The target is a RelE family toxin from a type II toxin-antitoxin system of Nocardia. The site lies in its N-terminal portion, where a strand and neighbouring helices present a mix of hydrophobic and charged side chains.

Target sequence: MKYRFEWDPAARRELRAIALADARRILLAITALGEDPYAPELDVRKLTGADELYRLLVGRFRVIYRVDNGILVILVVAVGWRRDIYRGL

The starting design is a 65-residue minibinder with no reliably modelled position on the toxin: MSREDIEFNLAIAYILAGLVRERLRRFEERGGEPTERERRRVRNMAEFGASIMEQARELRERLAQ

The two are predicted to dock like this:
């Protein structure tokens, strides 16, 4: 695997709160990020400009992460249900 | 805080190990050779799990100092 993963404390808590079946699906998708976070078949979108923040969609969940290509690290900053797009509504 | 990091890594490693075992069982049940894509998928999951477990070992060693 080309990239190593690190996790913010919030992302760790969020993933632990997710049901096992969904966590398995999320981790399977994250394995693909570790090979190539820019692969065109991944459901990825850049969220913000200069800070290299990205979003991966996995079913009803999203994974928010940064990529540091200098040290080949993917930092997972958030894992959450896509329903949070309705949270502020 | 550091103990929570160890517990997280162990939980992730446990899940990944389950995924690897499930895939290997399916290969045995099918009887044929896995494809290159199937082998790579299992290898990557196993490598990810091993990396997470090694991080947990390193954290445990730091706590013991």

All structures and binding outcomes here are computer predictions, with nothing measured. Each step mutates the best design so far, called the parent, and is compared with it. Mutations always refer to the binder.

## Step 1: Position 48

What does F48Y, which adds a hydroxyl to a ring in helix 2, do to binding?

Prediction: The design binds better in the model and becomes the parent. It now has a defined pose, with Tyr48 resting against target Met1 and Phe5 and hydrogen bonding to Trp7. Tyrosine probably suits this spot because it combines a packing ring with a polar tip.

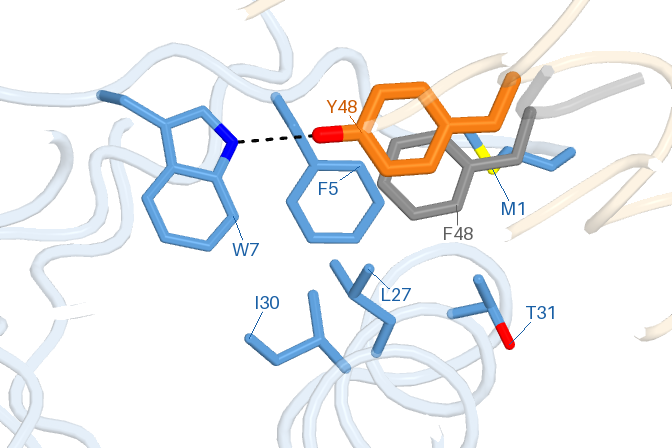
F48Y near target Met1, Phe5 and Trp7, with the old side chain gray, the new one orange and target residues blue. Here and below, any dashes link polar atoms that lie close in one sampled model; a bond that most other predictions lack is treated as absent in the text.

## Step 2: A charge at 48

Can arginine replace that tyrosine, in Y48R?

Prediction: Predicted affinity decreases sharply, and Tyr48 stays. The model can no longer place the binder reliably. Arginine can donate hydrogen bonds, but a flexible, charged chain is probably a poor substitute for a ring against target Met1 and Phe5.

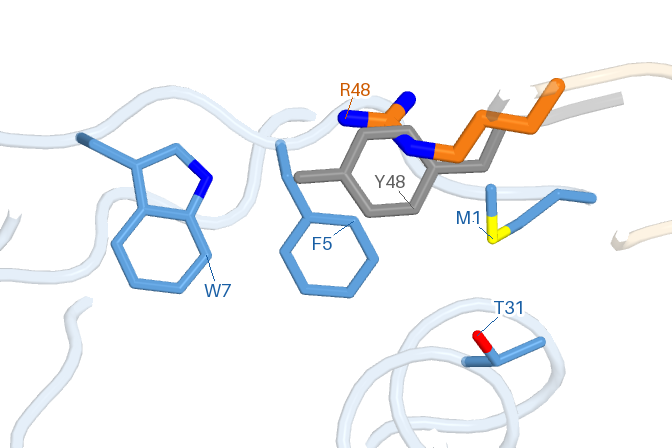
Y48R with target Met1, Phe5, Trp7 and Thr31.

## Step 3: Position 37

What happens when R37K exchanges one positive residue for another in helix 2?

Prediction: The modelled interaction is essentially unchanged, so the parent stands. Arg37 only grazes target Glu41, and lysine finds no lasting partner. There seems to be little to lose here.

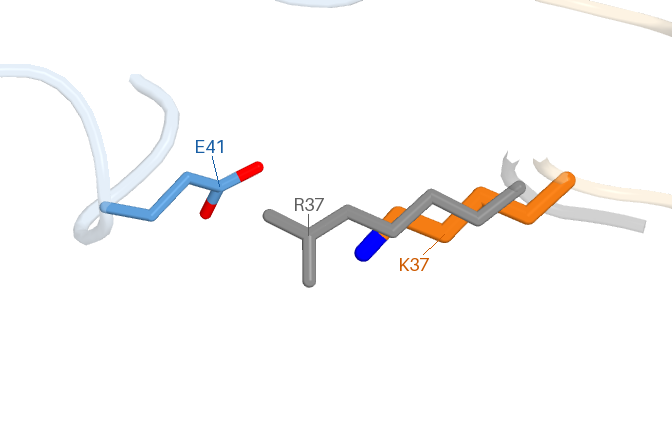
R37K beside target Glu41.

## Step 4: Position 45

How does M45Q, a polar residue of similar size in helix 2, fare?

Prediction: It is predicted to bind far worse and is discarded. Met45 lies against target Leu28 and Thr31, whereas the glutamine variant has no dependable pose. Covering that leucine with an amide probably costs hydration without repaying it in hydrogen bonds.

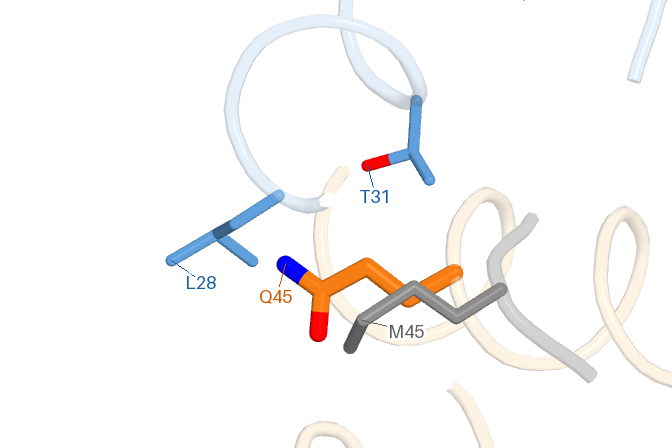
M45Q with target Leu28 and Thr31.

## Step 5: Position 18

What comes of giving a helix 1 glycine an acidic side chain, in G18E?

Prediction: Predicted affinity holds level, and the mutation is not kept. Gly18 hardly reaches target Arg24, while Glu18 forms a salt bridge with it, and binder Ile12 gains contact with target Leu15. An exposed ion pair may do little more than repay the water it displaces.

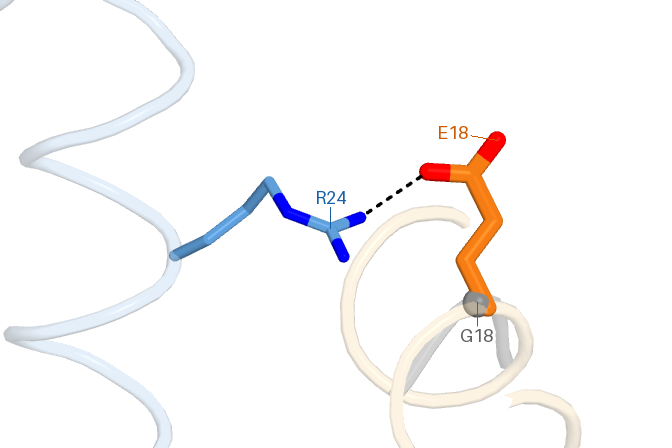
G18E beside target Arg24.

## Step 6: Positions 7 and 8

What if E7Q removes a charge from helix 1 while F8Y adds a hydroxyl next door?

Prediction: The modelled interaction gets much weaker, and neither is kept. The pose becomes uncertain. Glu7 only brushes target Arg16, but Phe8 nestles among target Trp7, Arg12, Leu15 and Arg16. A hydroxyl may fit badly there, though the pair does not isolate it.

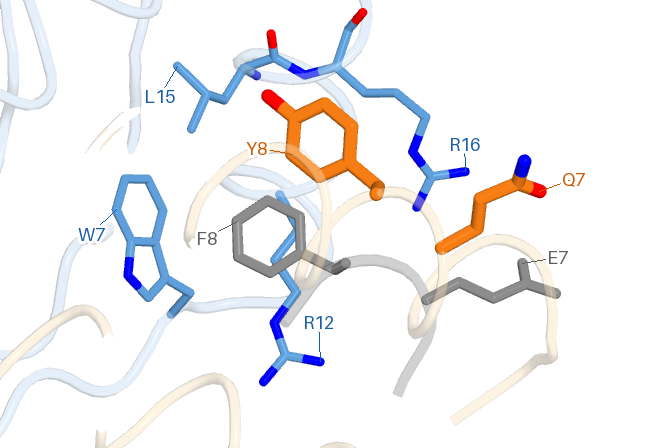
E7Q and F8Y with target Trp7, Arg12, Leu15 and Arg16.

## Step 7: Positions 4 and 48

What follows when E4F puts a ring into helix 1 and Y48Q takes one from helix 2?

Prediction: The pair is predicted to bind much worse, leaving the parent in place. No reliable pose remains. Glu4 has only a glancing contact with target Arg16, so the likelier cause is losing Tyr48's packing and its bond to target Trp7, although E4F may contribute.

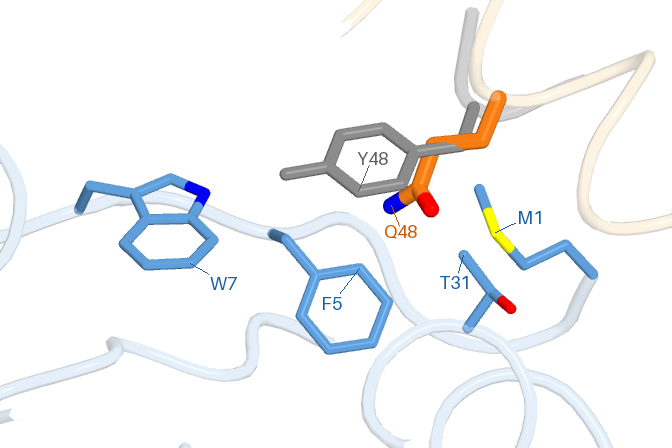
Y48Q with target Met1, Phe5, Trp7 and Thr31.

## Step 8: Position 4 alone

Does it matter if E4D shortens this helix 1 acid by one carbon?

Prediction: Predicted affinity increases greatly, making this the new parent. Where glutamate skims target Arg16, Asp4 forms salt bridges with both Arg12 and Arg16. The shorter chain plausibly holds its charge where the arginines can share it. Elsewhere, binder Arg43 pairs with target Glu35 and Tyr48 loses its packing against target Met1, suggesting a small shift of the binder.

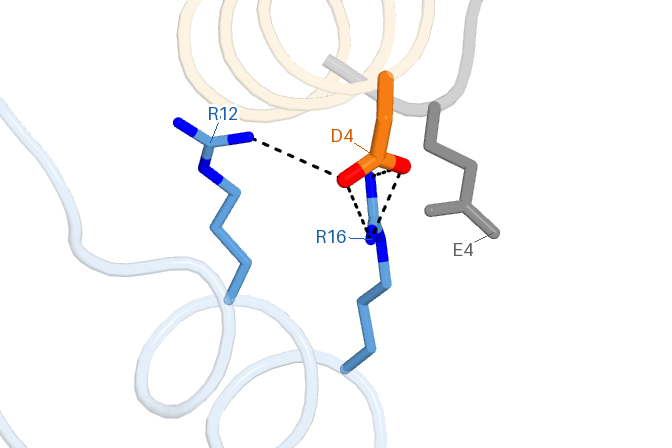
E4D with target Arg12 and Arg16.

## Step 9: Positions 44 and 48

How do N44Y and Y48F act together in helix 2?

Prediction: The modelled interaction weakens greatly, and both are dropped. In the parent, Asn44 touches target Thr31 and hydrogen bonds to Glu35, while Tyr48 packs against Phe5 and Thr31 and bonds to Trp7. The variant has no settled pose. Given step 1, removing the hydroxyl at 48 could be enough, so N44Y's share is unknown.

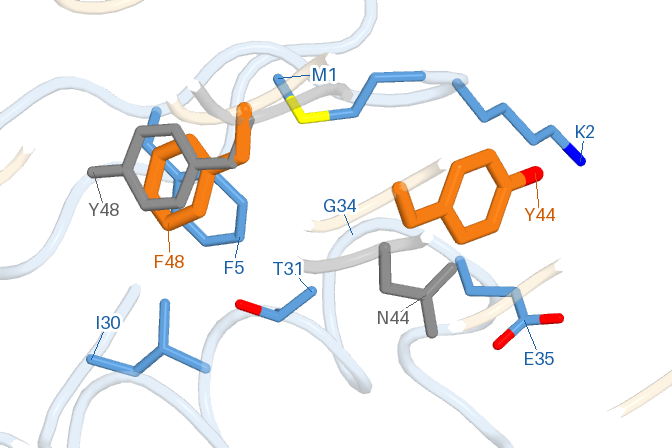
N44Y and Y48F near target Met1, Phe5, Thr31 and Glu35.

## Step 10: Positions 8 and 9

What about adjacent tyrosines in helix 1, through F8Y and N9Y?

Prediction: This design is predicted to bind far worse and is set aside. Its placement is again unreliable. Asn9 has no persistent target contact, whereas Phe8 sits against target Trp7 and Leu15. F8Y is shared with step 6, which casts suspicion on it, but it is never tested alone.

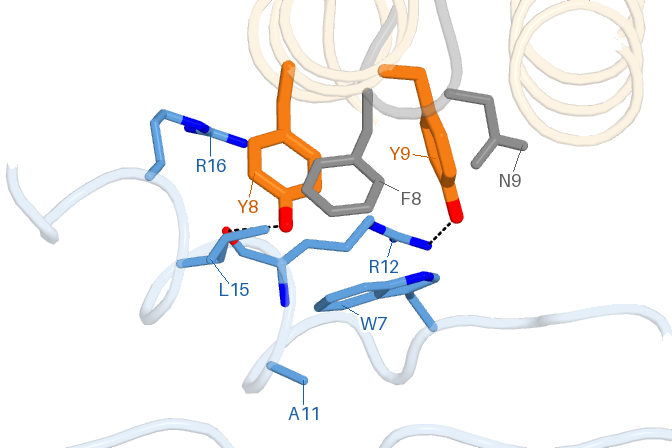
F8Y and N9Y with target Trp7, Arg12, Leu15 and Arg16.

## Step 11: Position 47

What does shortening an acid do in helix 2, with E47D?

Prediction: Predicted affinity barely moves, and Glu47 remains. Either acid lies against target Met1 and hydrogen bonds to its backbone. The end of the target chain may be flexible enough to meet both lengths.

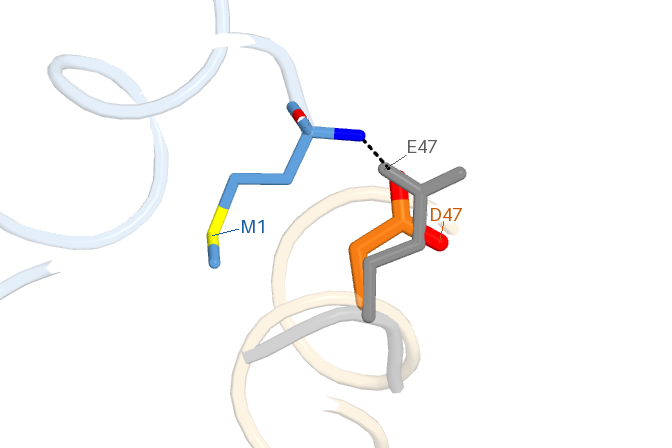
E47D beside target Met1.

## Step 12: Position 41

How does a large aromatic residue fare in helix 2, with R41W?

Prediction: Predicted affinity decreases steeply, so the parent is retained. Tryptophan packs against target Leu28, just as arginine does. Binder Tyr48 regains target Met1, while Ile12 loses target Trp7. The bulky ring may nudge the binder out of position, but these contacts do not clearly explain so large a loss.

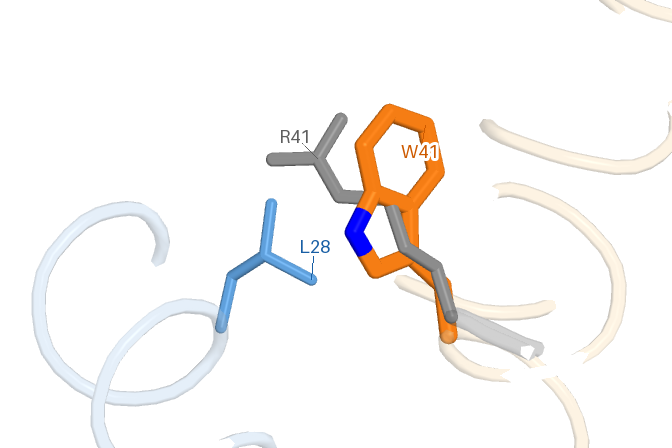
R41W beside target Leu28.

## Step 13: Positions 41 and 44

And what of R41F with N44Y, placing rings a turn apart in helix 2?

Prediction: The modelled interaction is much weaker, and neither mutation survives. The parent's contacts, Arg41 with target Leu28 and Asn44 with Thr31 and Glu35, give way to an uncertain pose. Crowding would fit steps 9 and 12 too, though either ring could be responsible.

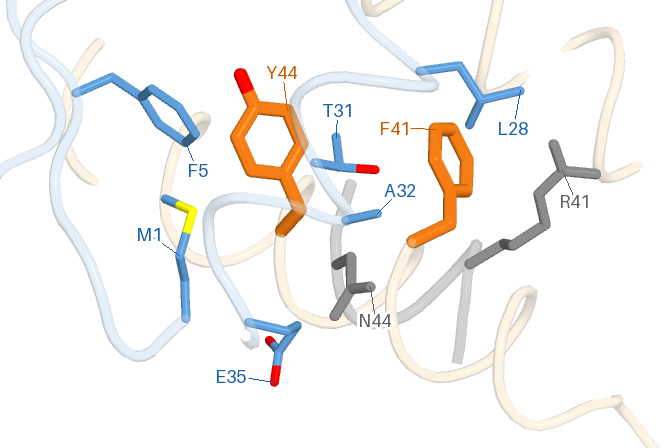
R41F and N44Y near target Leu28, Thr31 and Glu35.

## Step 14: Position 5

What is the effect of D5Y, trading an acid for a ring in helix 1?

Prediction: It is expected to bind about as well as the parent, which stays. Tyrosine keeps Asp5's packing against target Arg12 but gives up the salt bridge, while binder Asp4 gains a backbone hydrogen bond with target Arg16. These changes may offset each other.

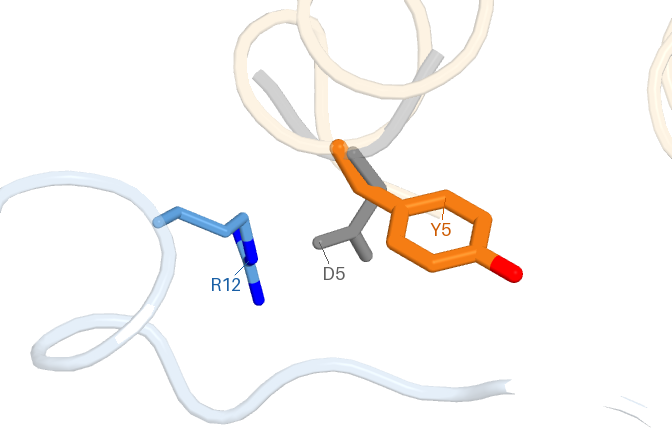
D5Y beside target Arg12.

## Step 15: Positions 41 and 55

What happens in helix 2 when R41T removes an arginine and Q55R adds one?

Prediction: The design is predicted to bind better, and both mutations enter the parent. Thr41 retains only a light touch on target Leu28. Gln55 merely skirts target Arg4 and Phe5, whereas Arg55 forms a salt bridge with Glu6, despite sitting near the positive Arg4. Binder Asp4 gains a backbone hydrogen bond with target Arg16, and Asp5 comes near the like-charged target Glu6. The new salt bridge or the reduced bulk at 41 could each help, and their effects cannot be separated.

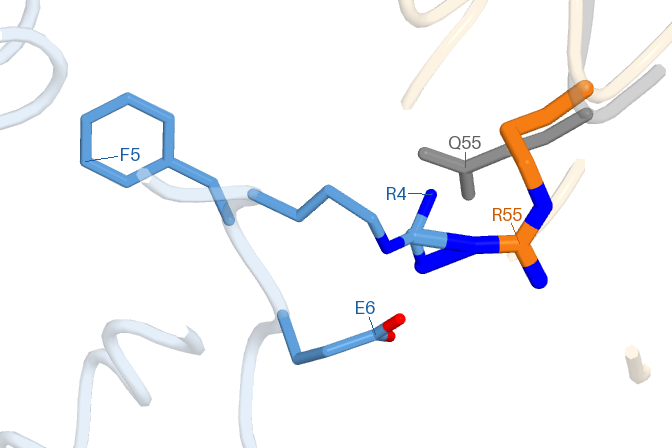
Q55R with target Arg4, Phe5 and Glu6.

## Step 16: Positions 18 and 25

How does helix 1 respond to G18S together with the charge reversal R25E?

Prediction: The modelled interaction stays about the same, and neither is adopted. Ser18 turns glycine's faint contact with target Arg24 into a hydrogen bond, while position 25 has no lasting contact before or after. As in step 5, a polar link from position 18 seems to add little.

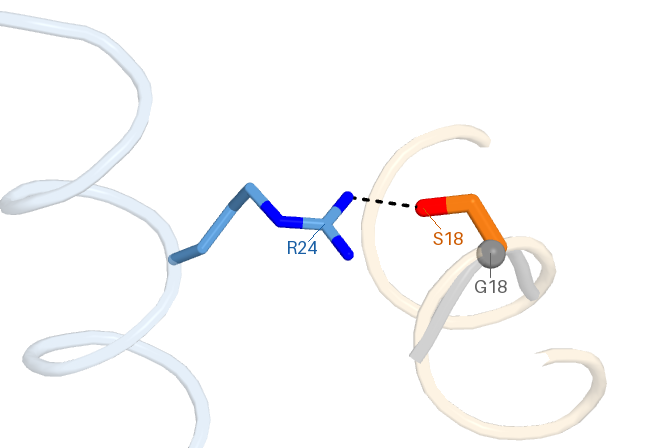
G18S beside target Arg24.

## Step 17: Position 9 alone

What does N9F, a hydrophobic ring in helix 1, bring?

Prediction: Predicted affinity falls a long way, and Asn9 stays. In this parent Asn9 just reaches target Trp7, while Phe9 brushes Arg12 instead. The salt bridges from binder Asp4 to target Arg12 and from binder Arg43 to target Glu35 disappear. Binder Glu7 and Arg37 pair with target Arg16 and Glu41, Ile12 meets target Leu15, and Asp5 moves away from target Glu6, but these gains apparently do not compensate. The ring may disturb how the binder sits, so N9Y could also have mattered in step 10.

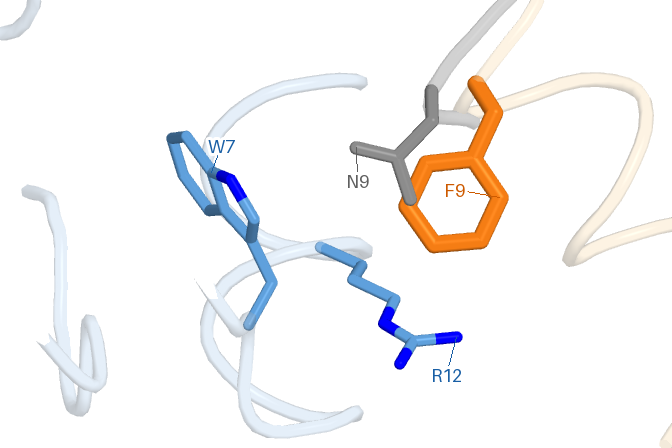
N9F with target Trp7 and Arg12.

## Step 18: Positions 16 and 37

What results from L16T in helix 1 combined with R37N in helix 2?

Prediction: The design is predicted to bind much worse and is not kept. Its pose is unresolved, although Leu16 scarcely meets target Thr31 and Arg37 has no consistent partner. The contacts do not explain this. Both new residues favor helices less, so the binder's own fold may suffer.

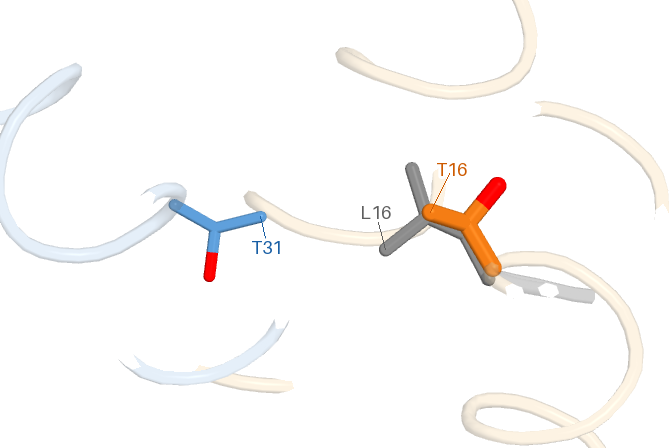
L16T near target Thr31.

## What the target asks of a binder

The best design comes from step 15 and carries E4D, R41T, F48Y and Q55R. It has a confidently modelled interface and is predicted to bind far better than the start.

Final sequence: MSRDDIEFNLAIAYILAGLVRERLRRFEERGGEPTERERRTVRNMAEYGASIMERARELRERLAQ

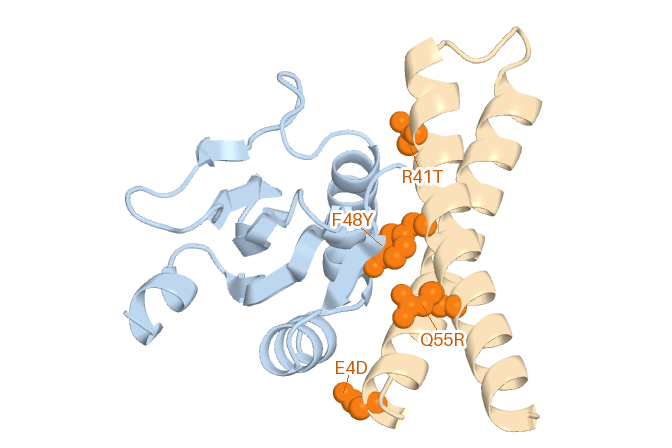
The final complex, with the target pale blue, the binder pale orange and side chains that differ from the start as orange spheres.

The predictions favor a hydrophobic centre with well-placed charges around it. On helix 2, they favor tyrosine at 48, packing against target Phe5 and bonding to Trp7, and a nonpolar side chain like Met45 over target Leu28 and Thr31. On helix 1, Phe8 fits among target Trp7, Arg12, Leu15 and Arg16. Binder Ile12, Ile15 and Leu19 extend the packing toward target Leu27, Leu20 and Arg24, though none is varied here.

Among the charges, the clearest preference is for a short acid at 4, facing target Arg12 and Arg16. Binder Glu22, Arg43 and Arg55 pair with target Arg24, Glu35 and Glu6 respectively, with Arg55 supported only in combination with Thr41. Either acid serves at 47, and the substitutions at 5 and 18 change little.

The predictions argue against replacing Tyr48, making position 45 polar, or placing bulky rings at 9 or 41. Tyrosine at 8 or 44 and threonine at 16 are also suspect, though each appears only alongside another mutation.